Design review: a nanobody against a bacterial Hpt domain-containing protein

The target was a bacterial Hpt domain-containing protein; domains of this family pass phosphoryl groups along signaling pathways. The sequence used may be one domain of a longer protein.

Target sequence: MDELHWNREFALDQSGNDEEMLKELLELFHSSSGSDLERIKAAVAASDPEGLMQAAHSMKGAAASLGIEGVRSLAEELEKTGRQGGIAATADVARLDALLALAVSLDLR

The binder was a nanobody of 118 residues, numbered here sequentially along the chain, not by an antibody scheme.

Starting design: QVKLEESGGGLVQAGGSLRLSCAASGSTFLIYQMGWFRQAPGKEREFVADIEVYEGDTYYADSVKGRFTIYRDNYKNTVYLQMNSLKPEDTAVYYCNAELLFGLGQYWGQGTQVTVSS

Predicted structure:
């Protein structure tokens, strides 16, 4: 089951129809989303809704730019939760972690 | 590299209006958010408004809500700030800002002076 719902055609168009550029952008996504995930975990541990909102916002933008809909939609949920003063449930953070692990292989496709 | 060019600043009487423009050029596909900050003499630079490139959501400082409107044109590379009901305390240099995806940083324009006389 493909929970990433990756729109490769959109991502390739964003990279100027350049397969090597798409690969480089996916590597940037993996690196930056890993950093954002650590920021999300830290915000949850510190009960910091603003930090949650900011890190999720950054991840949402990166996923949107490359058509990685599964990550984009979950990041949007976490961003909204933080904006409303809440903290993400442990299960949602674990889901995000799992989705990002699946995304590591996108540059092989 | 991204370059930002602001325009539209000037002198206006209190109660008047101005529209600022910011045109982005260069690697604009990396931009995920554009906005405006301002800095009055002797004060820290402060947030005014921004707009998300992909989702289109807008955010405003409380001091400008209801008076200022941020929007983008259909080409996505130019952002505007419509400033209505201007007050002397809006006097500042206004800076365009673009934030890049993937933690690649942000870019600033040179600034445009807005002066509101009483």

Structures and outcomes alike were computed: each verdict below reflects how good the interface was predicted to be, not an affinity anyone measured.

The starting design sat on a helical face of the target and used all three of its binding loops. In CDR3, the binder's Phe102 lay among the target's Leu28, Phe29, Ser32, Ala62 and Leu66, while its neighbor Leu101 rested on Gly61 and Ser65. In CDR1, Phe29 touched Leu25, Tyr32 lay against His57, and Gln33 hydrogen-bonded to His57. CDR2 brought mostly polar and charged groups. Glu52 paired with Lys60 and also contacted His57, though it sat near the like-charged Glu79. Tyr54 hydrogen-bonded to Gln14 and lay on Ala64 and Ser65. Glu55 paired with Arg72 but was close to Glu76, and Tyr59 both hydrogen-bonded to and stacked against Arg83.

1. The first mutant carried p.Gln33Asp + p.Glu55Leu. In the starting design, Gln33 (CDR1) hydrogen-bonded to the target's His57, and Glu55 (CDR2) formed a salt bridge with Arg72 while sitting near Glu76. Together the mutations were predicted to be neutral, and the starting design was kept. Asp33 preserved the hydrogen bond to His57. Leu55 gave up the salt bridge and lay on Lys60 instead, while Tyr54 lost its contact with Ala64. The likely reading is that a lost charge pair and a new nonpolar contact roughly offset each other.

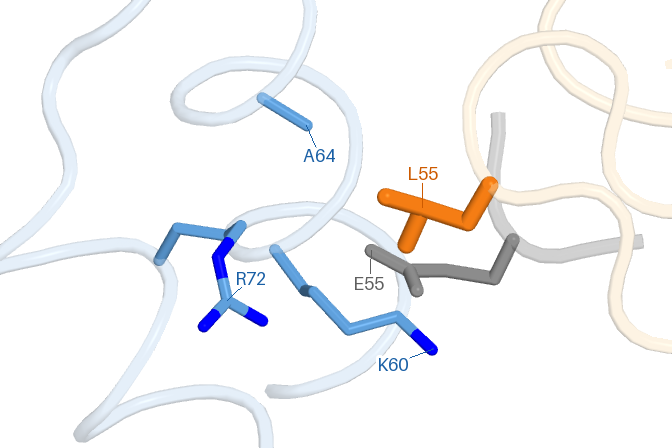
Close-up of p.Glu55Leu, with the old side chain in gray, the new one in orange, and the target's Lys60, Ala64 and Arg72 in blue. Dashes in these pictures mark polar contacts in a single prediction; the text goes by what most predictions agree on, which may be fewer bonds.

2. The next mutant combined p.Phe29Asn + p.Phe102Val. Phe29 (CDR1) had touched the target's Leu25, and Phe102 (CDR3) had filled the space between Leu28, Phe29, Ser32, Ala62 and Leu66. Predicted binding was much weaker, and the starting design remained the best design so far. The model could no longer place the binder with confidence, so there were no new contacts to read. Both changes removed an aromatic ring from a nonpolar area, which probably hurt, but the pair does not show which loss mattered more.

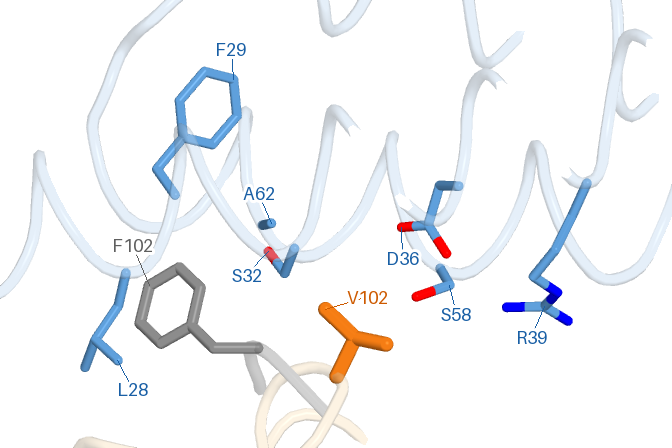
Close-up of p.Phe102Val, laid onto the earlier design's pose, near the target's Leu28, Phe29, Ser32 and Ala62.

3. A single mutation, p.Leu104Pro, came next, again in the starting design. Leu104 sits late in CDR3 and made only a slight contact with the target's Leu28. The mutation was computed to be strongly unfavorable and was not carried forward. The predicted complex lost its definition, so Pro104 had no dependable contacts. So small a contact does not account for so large a drop. Proline restricts the backbone, and a disturbed CDR3 shape is one possible explanation.

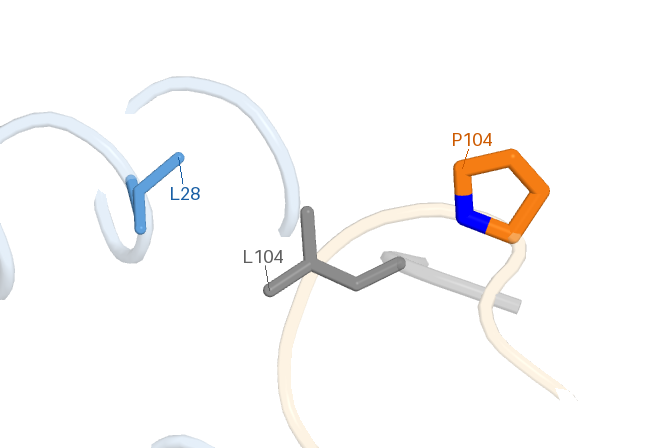
Close-up of p.Leu104Pro, laid onto the earlier design's pose, near the target's Leu28.

4. This mutant paired p.Tyr32Trp + p.Phe102Leu in the starting design. Tyr32 (CDR1) had lain against the target's His57, and Phe102 held its place among Leu28, Phe29, Ser32, Ala62 and Leu66. The pair was predicted to be strongly deleterious, leaving the best design so far unchanged. Neither new side chain could be assigned trustworthy contacts. Leucine is nonpolar but lacks phenylalanine's ring, which may have left the CDR3 site poorly filled; the part played by Trp32 cannot be separated.

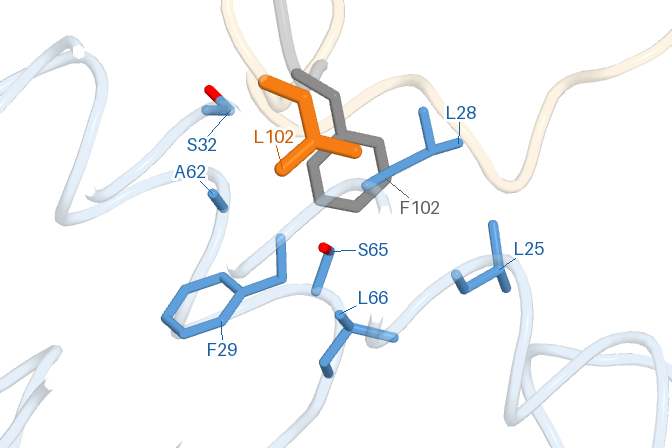
Close-up of p.Phe102Leu, with the target's Leu28, Phe29, Ala62 and Leu66 among the residues drawn.

5. Here p.Phe102Trp was tried alone, replacing one aromatic side chain with a larger one at the CDR3 position that touched Leu28, Phe29, Ser32, Ala62 and Leu66. Predicted binding fell by a wide margin, and the starting design stayed in place. No reliable arrangement of the complex emerged. Because tryptophan keeps aromatic character, its extra bulk is the more likely problem, which would suggest a site with little room to spare.

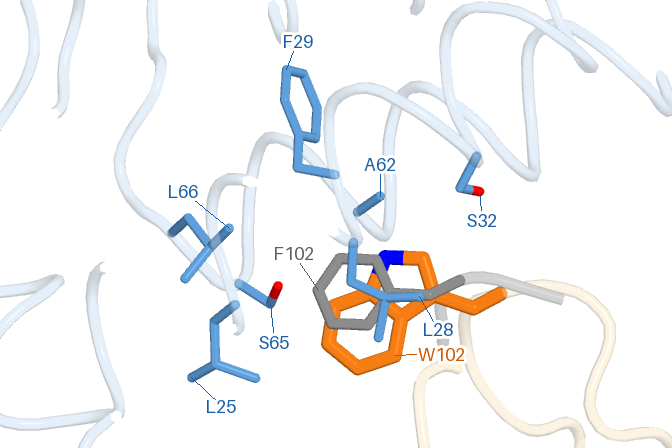
Close-up of p.Phe102Trp, with the target's Leu25, Leu28, Phe29, Ser32, Ala62, Ser65 and Leu66.

6. In CDR2, p.Tyr59Phe removed only a hydroxyl group. Tyr59 had hydrogen-bonded to the target's Arg83 and also stacked against it. The mutant was predicted to be neutral, about level with the starting design, which was retained. Phe59 still lay on Arg83 but without the hydrogen bond. The aromatic contact seems to have been enough here, with the hydroxyl adding little to the prediction.

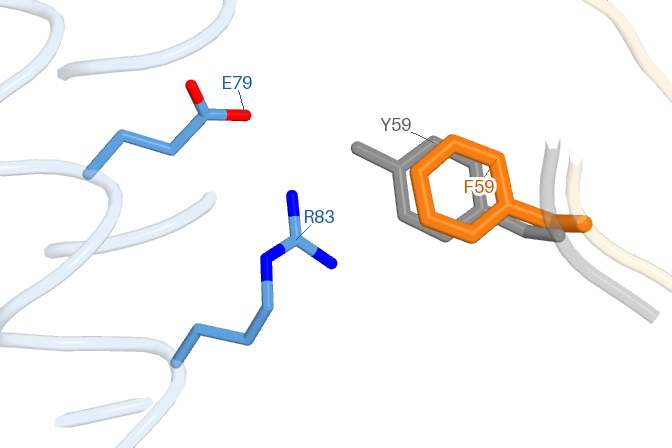
Close-up of p.Tyr59Phe, with the target's Glu79 and Arg83.

7. The mutant p.Tyr54Phe + p.Phe102Leu joined a CDR2 change to a CDR3 change. Tyr54 had hydrogen-bonded to the target's Gln14 and rested on Ala64 and Ser65; Phe102 had its usual contacts with Leu28, Phe29, Ser32, Ala62 and Leu66. The combination was computed to be strongly unfavorable, so the starting design carried on. Confidence in the placement disappeared, and with it any new contacts. Leu102 had now accompanied two large losses, but each time with a partner, so its own share remains an inference.

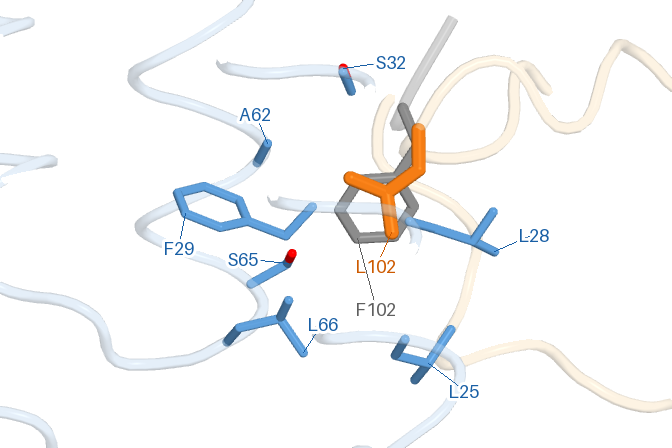
Close-up of p.Phe102Leu, the CDR3 half of this mutant, with the target's Leu28, Phe29, Ala62 and Leu66 among the residues drawn.

8. With p.Phe102Met alone, the ring gave way to a flexible, nonpolar chain facing the same target residues: Leu28, Phe29, Ser32, Ala62 and Leu66. The mutation was predicted to be strongly deleterious, and the starting design was kept. The model did not settle on a dependable pose. Since methionine is also nonpolar, greasiness alone was apparently not sufficient; the flat aromatic ring probably mattered.

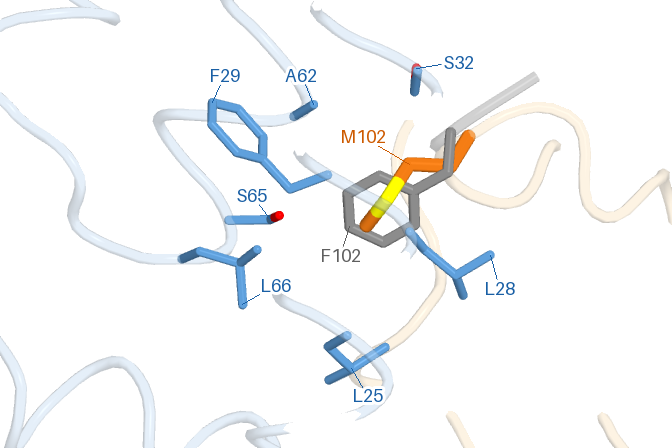
Close-up of p.Phe102Met, with the target's Leu25, Leu28, Phe29, Ser32, Ala62, Ser65 and Leu66.

9. The mutation p.Phe102Lys put a positive charge where Phe102 had met Leu28, Phe29, Ser32, Ala62 and Leu66 of the target. Predicted binding was far weaker, and the best design so far did not change. Once more the complex was not modelled with confidence. A charged side chain is costly to bury among mostly nonpolar neighbors, which likely explains the result.

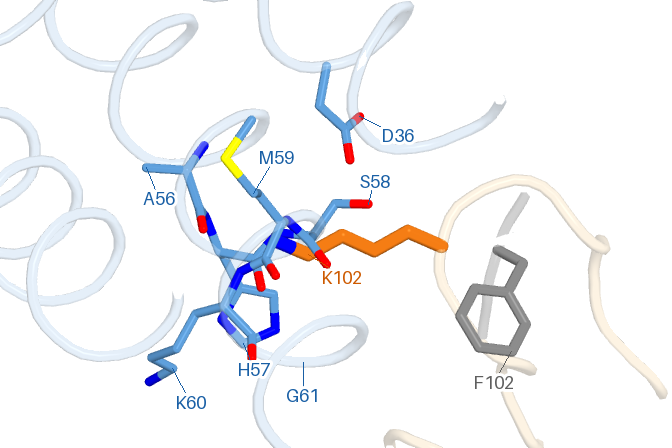
Close-up of p.Phe102Lys, laid onto the earlier design's pose, with the target's Asp36, His57, Ser58 and Lys60 among the residues drawn.

10. This mutant, p.Glu52Asp + p.Leu101Met, still started from the original design. Glu52 (CDR2) had paired with the target's Lys60, hydrogen-bonded to and lain against His57, and sat near Glu79; Leu101 (CDR3) had rested on Gly61 and Ser65. The pair was predicted to be deleterious, though less severely than the Phe102 mutants, and was not adopted. Asp52 kept the salt bridge but lost both contacts with His57. Met101 kept Ser65 but not Gly61, while Glu55 gained contact with Arg72. Aspartate's shorter side chain may explain the lost reach to His57, but the two mutations were not separated.

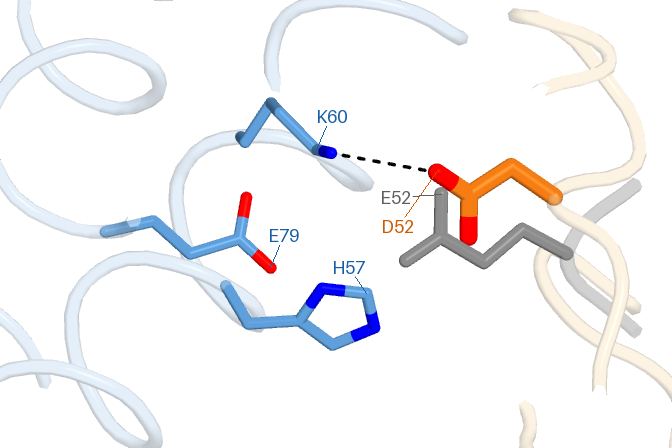
Close-up of p.Glu52Asp, with the target's His57, Lys60 and Glu79.

11. Next came p.Tyr32Asn + p.Glu55Leu. Tyr32 had lain against the target's His57, and Glu55 had paired with Arg72 while close to Glu76. Together they were computed to be favorable, and this mutant became the best design so far. Asn32 made only marginal contact with His57 and Gly61, whereas Leu55 lay across Lys60, Ala64 and Arg72. The broader nonpolar contact may have helped, but Leu55 had been neutral alongside Asp33, so the gain cannot be credited to either mutation alone.

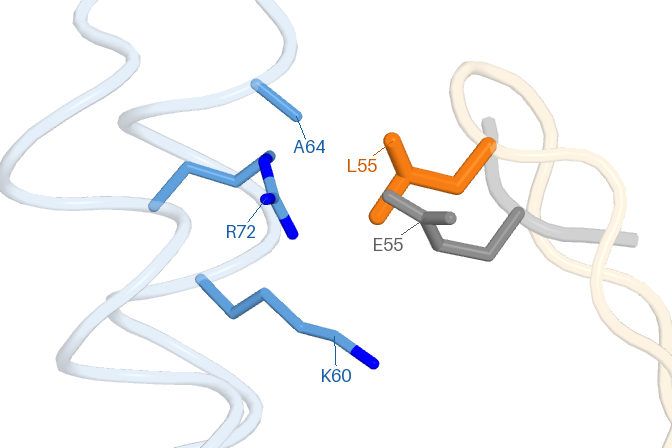
Close-up of p.Glu55Leu, with the target's Lys60, Ala64 and Arg72.

12. Building on Asn32 and Leu55, p.Tyr54Trp + p.Glu99Thr was tried. Tyr54 hydrogen-bonded to the target's Gln14 and lay on Gln14 and Ser65; Glu99 (CDR3) only grazed His57. Predicted binding was much weaker, so the Asn32/Leu55 design was kept. Trp54 reached Phe10, Gln14 and Ser65 but lost the hydrogen bond, Thr99 had no lasting contact, and Glu52 gained a hydrogen bond to His57. These changes do not explain so large a decline.

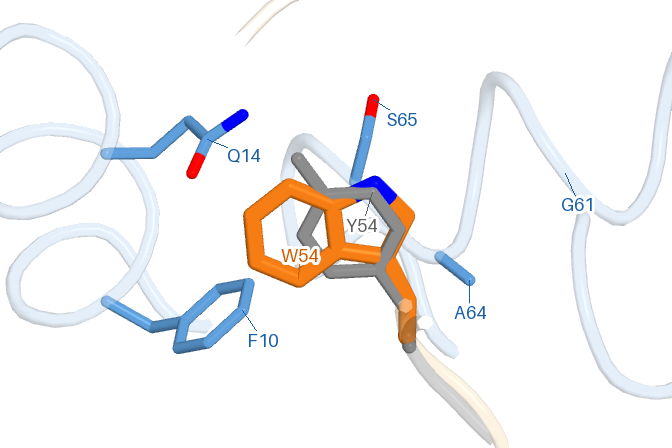
Close-up of p.Tyr54Trp, with the target's Phe10, Gln14, Gly61, Ala64 and Ser65.

13. The mutant p.Tyr59Pro + p.Leu101Glu changed CDR2 and CDR3 in that same design. Tyr59 lay on the target's Arg83, and Leu101 on Gly61 and Ser65. The pair was predicted to be strongly deleterious and was dropped. The predicted interface became too uncertain to yield contacts. Losing an aromatic surface at 59 and adding a charge at 101 could each have contributed; the mutant does not divide the blame.

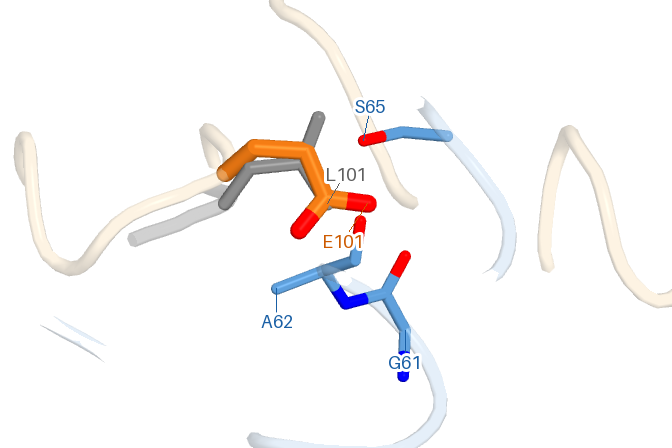
Close-up of p.Leu101Glu, with the target's Gly61, Ala62 and Ser65.

14. A lone CDR2 mutation, p.Asp57Asn, was then made in the Asn32/Leu55 design. Asp57 had formed no favorable contact, but its negative charge was near the target's Glu76. The change was predicted to be beneficial, and Asn57 joined the best design so far. The new side chain barely reached Lys60, so added contact is an unlikely source of the gain. Relief of the repulsion between like charges fits better.

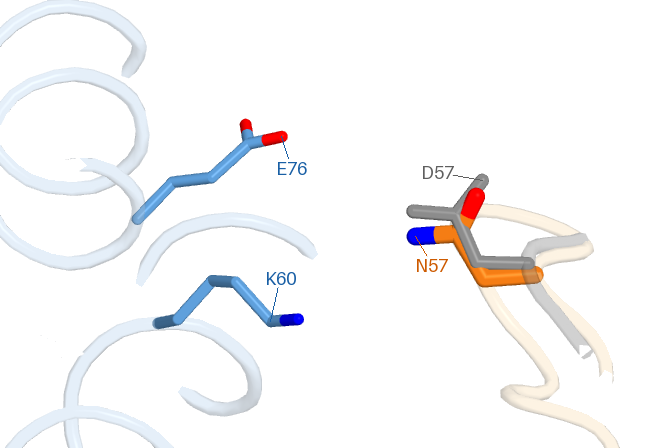
Close-up of p.Asp57Asn, with the target's Lys60 and Glu76.

15. On that improved design, p.Tyr54His + p.Leu101Val was tested. Tyr54 hydrogen-bonded to the target's Gln14 and lay on Ala64 and Ser65, while Leu101 contacted Gly61 and Ser65. The mutant was computed to be unfavorable, and the design with Asn57 was retained. His54 kept Ala64 and Ser65 but lost the bond to Gln14; Val101 touched Ala62 instead of its former partners. The smaller side chains may have covered less of the target, though their effects remain entangled.

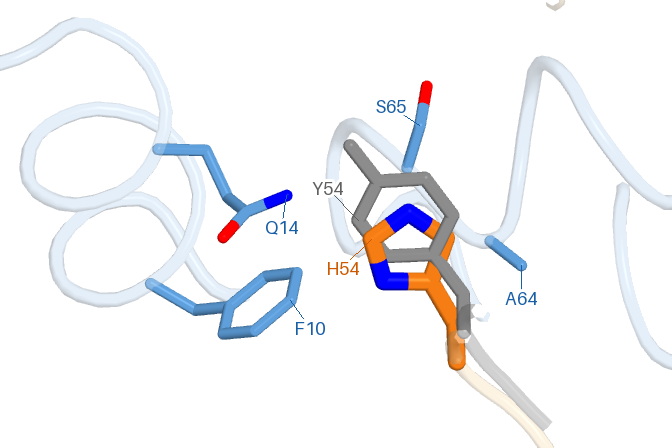
Close-up of p.Tyr54His, with the target's Phe10, Gln14, Ala64 and Ser65.

16. Two adjacent CDR1 residues changed in p.Gln33Asp + p.Met34Ile, made in the design with Asn32, Leu55 and Asn57. Gln33 hydrogen-bonded to the target's His57, while Met34 had no steady contact with the target. Predicted binding was stronger, and both mutations were carried forward. Asp33 kept the hydrogen bond, and Ile34 still made no steady contact. Glu52 now lay on His57 and Tyr59 on Arg83, while Phe29 lost Leu25. An acidic group may suit His57, but the pair does not isolate it.

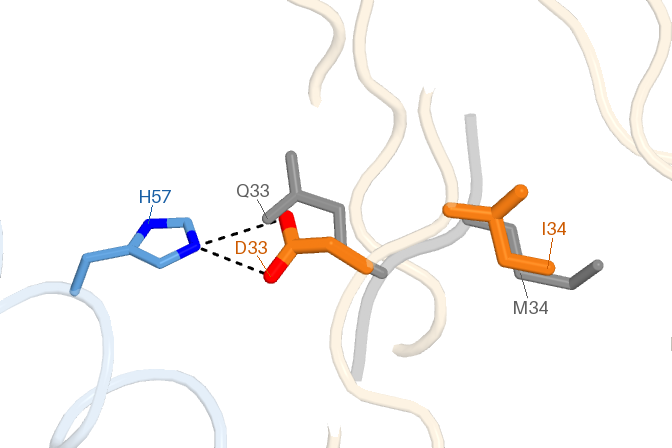
Close-up of p.Gln33Asp + p.Met34Ile, with the target's His57.

The overall best was therefore this mutant, carrying Asn32, Asp33, Ile34, Leu55 and Asn57. Its predicted interface was confident and ranked far above that of the starting design.

Final design: QVKLEESGGGLVQAGGSLRLSCAASGSTFLINDIGWFRQAPGKEREFVADIEVYLGNTYYADSVKGRFTIYRDNYKNTVYLQMNSLKPEDTAVYYCNAELLFGLGQYWGQGTQVTVSS

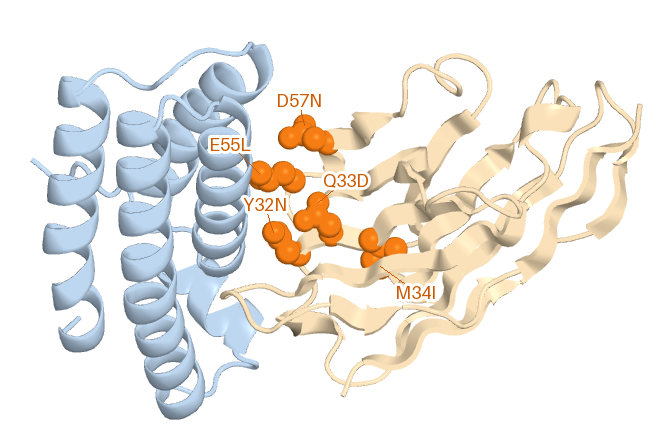
The whole final complex, with the target in pale blue, the binder in pale orange, and the side chains that differ from the starting design as orange spheres.

What the predictions favored at this site was a binder anchored by phenylalanine at 102, set among the target's Leu28, Phe29, Ser32, Ala62 and Leu66. Tryptophan, methionine and lysine each failed there alone, and valine and leucine failed in combinations, so that position is best left as it is. Leu101 beside it appeared to suit Gly61 and Ser65; methionine, valine and glutamate all accompanied losses, though always with a partner. Proline at 104 is best avoided.

Around that anchor, the predictions favored polar or acidic groups facing His57 and Lys60: Asp33 for the first, and Glu52 for both. The evidence for shortening Glu52 is unfavorable but shared with a change at 101. Tyr54 seemed worth keeping for Gln14 and Ser65, since every replacement accompanied a loss, again never alone. At 59, an aromatic ring against Arg83 was sufficient, with or without the hydroxyl.

Near Glu76, extra negative charge looked unhelpful. Replacing Asp57 with asparagine gave the clearest gain, being a lone mutation. Leucine at 55 offered nonpolar contact with Lys60, Ala64 and Arg72, but its benefit depended on, or came from, what changed with it. The contributions of Asn32 and Ile34 are likewise unresolved, and single mutants at 32, 33, 34 and 55 would be the most informative next comparisons.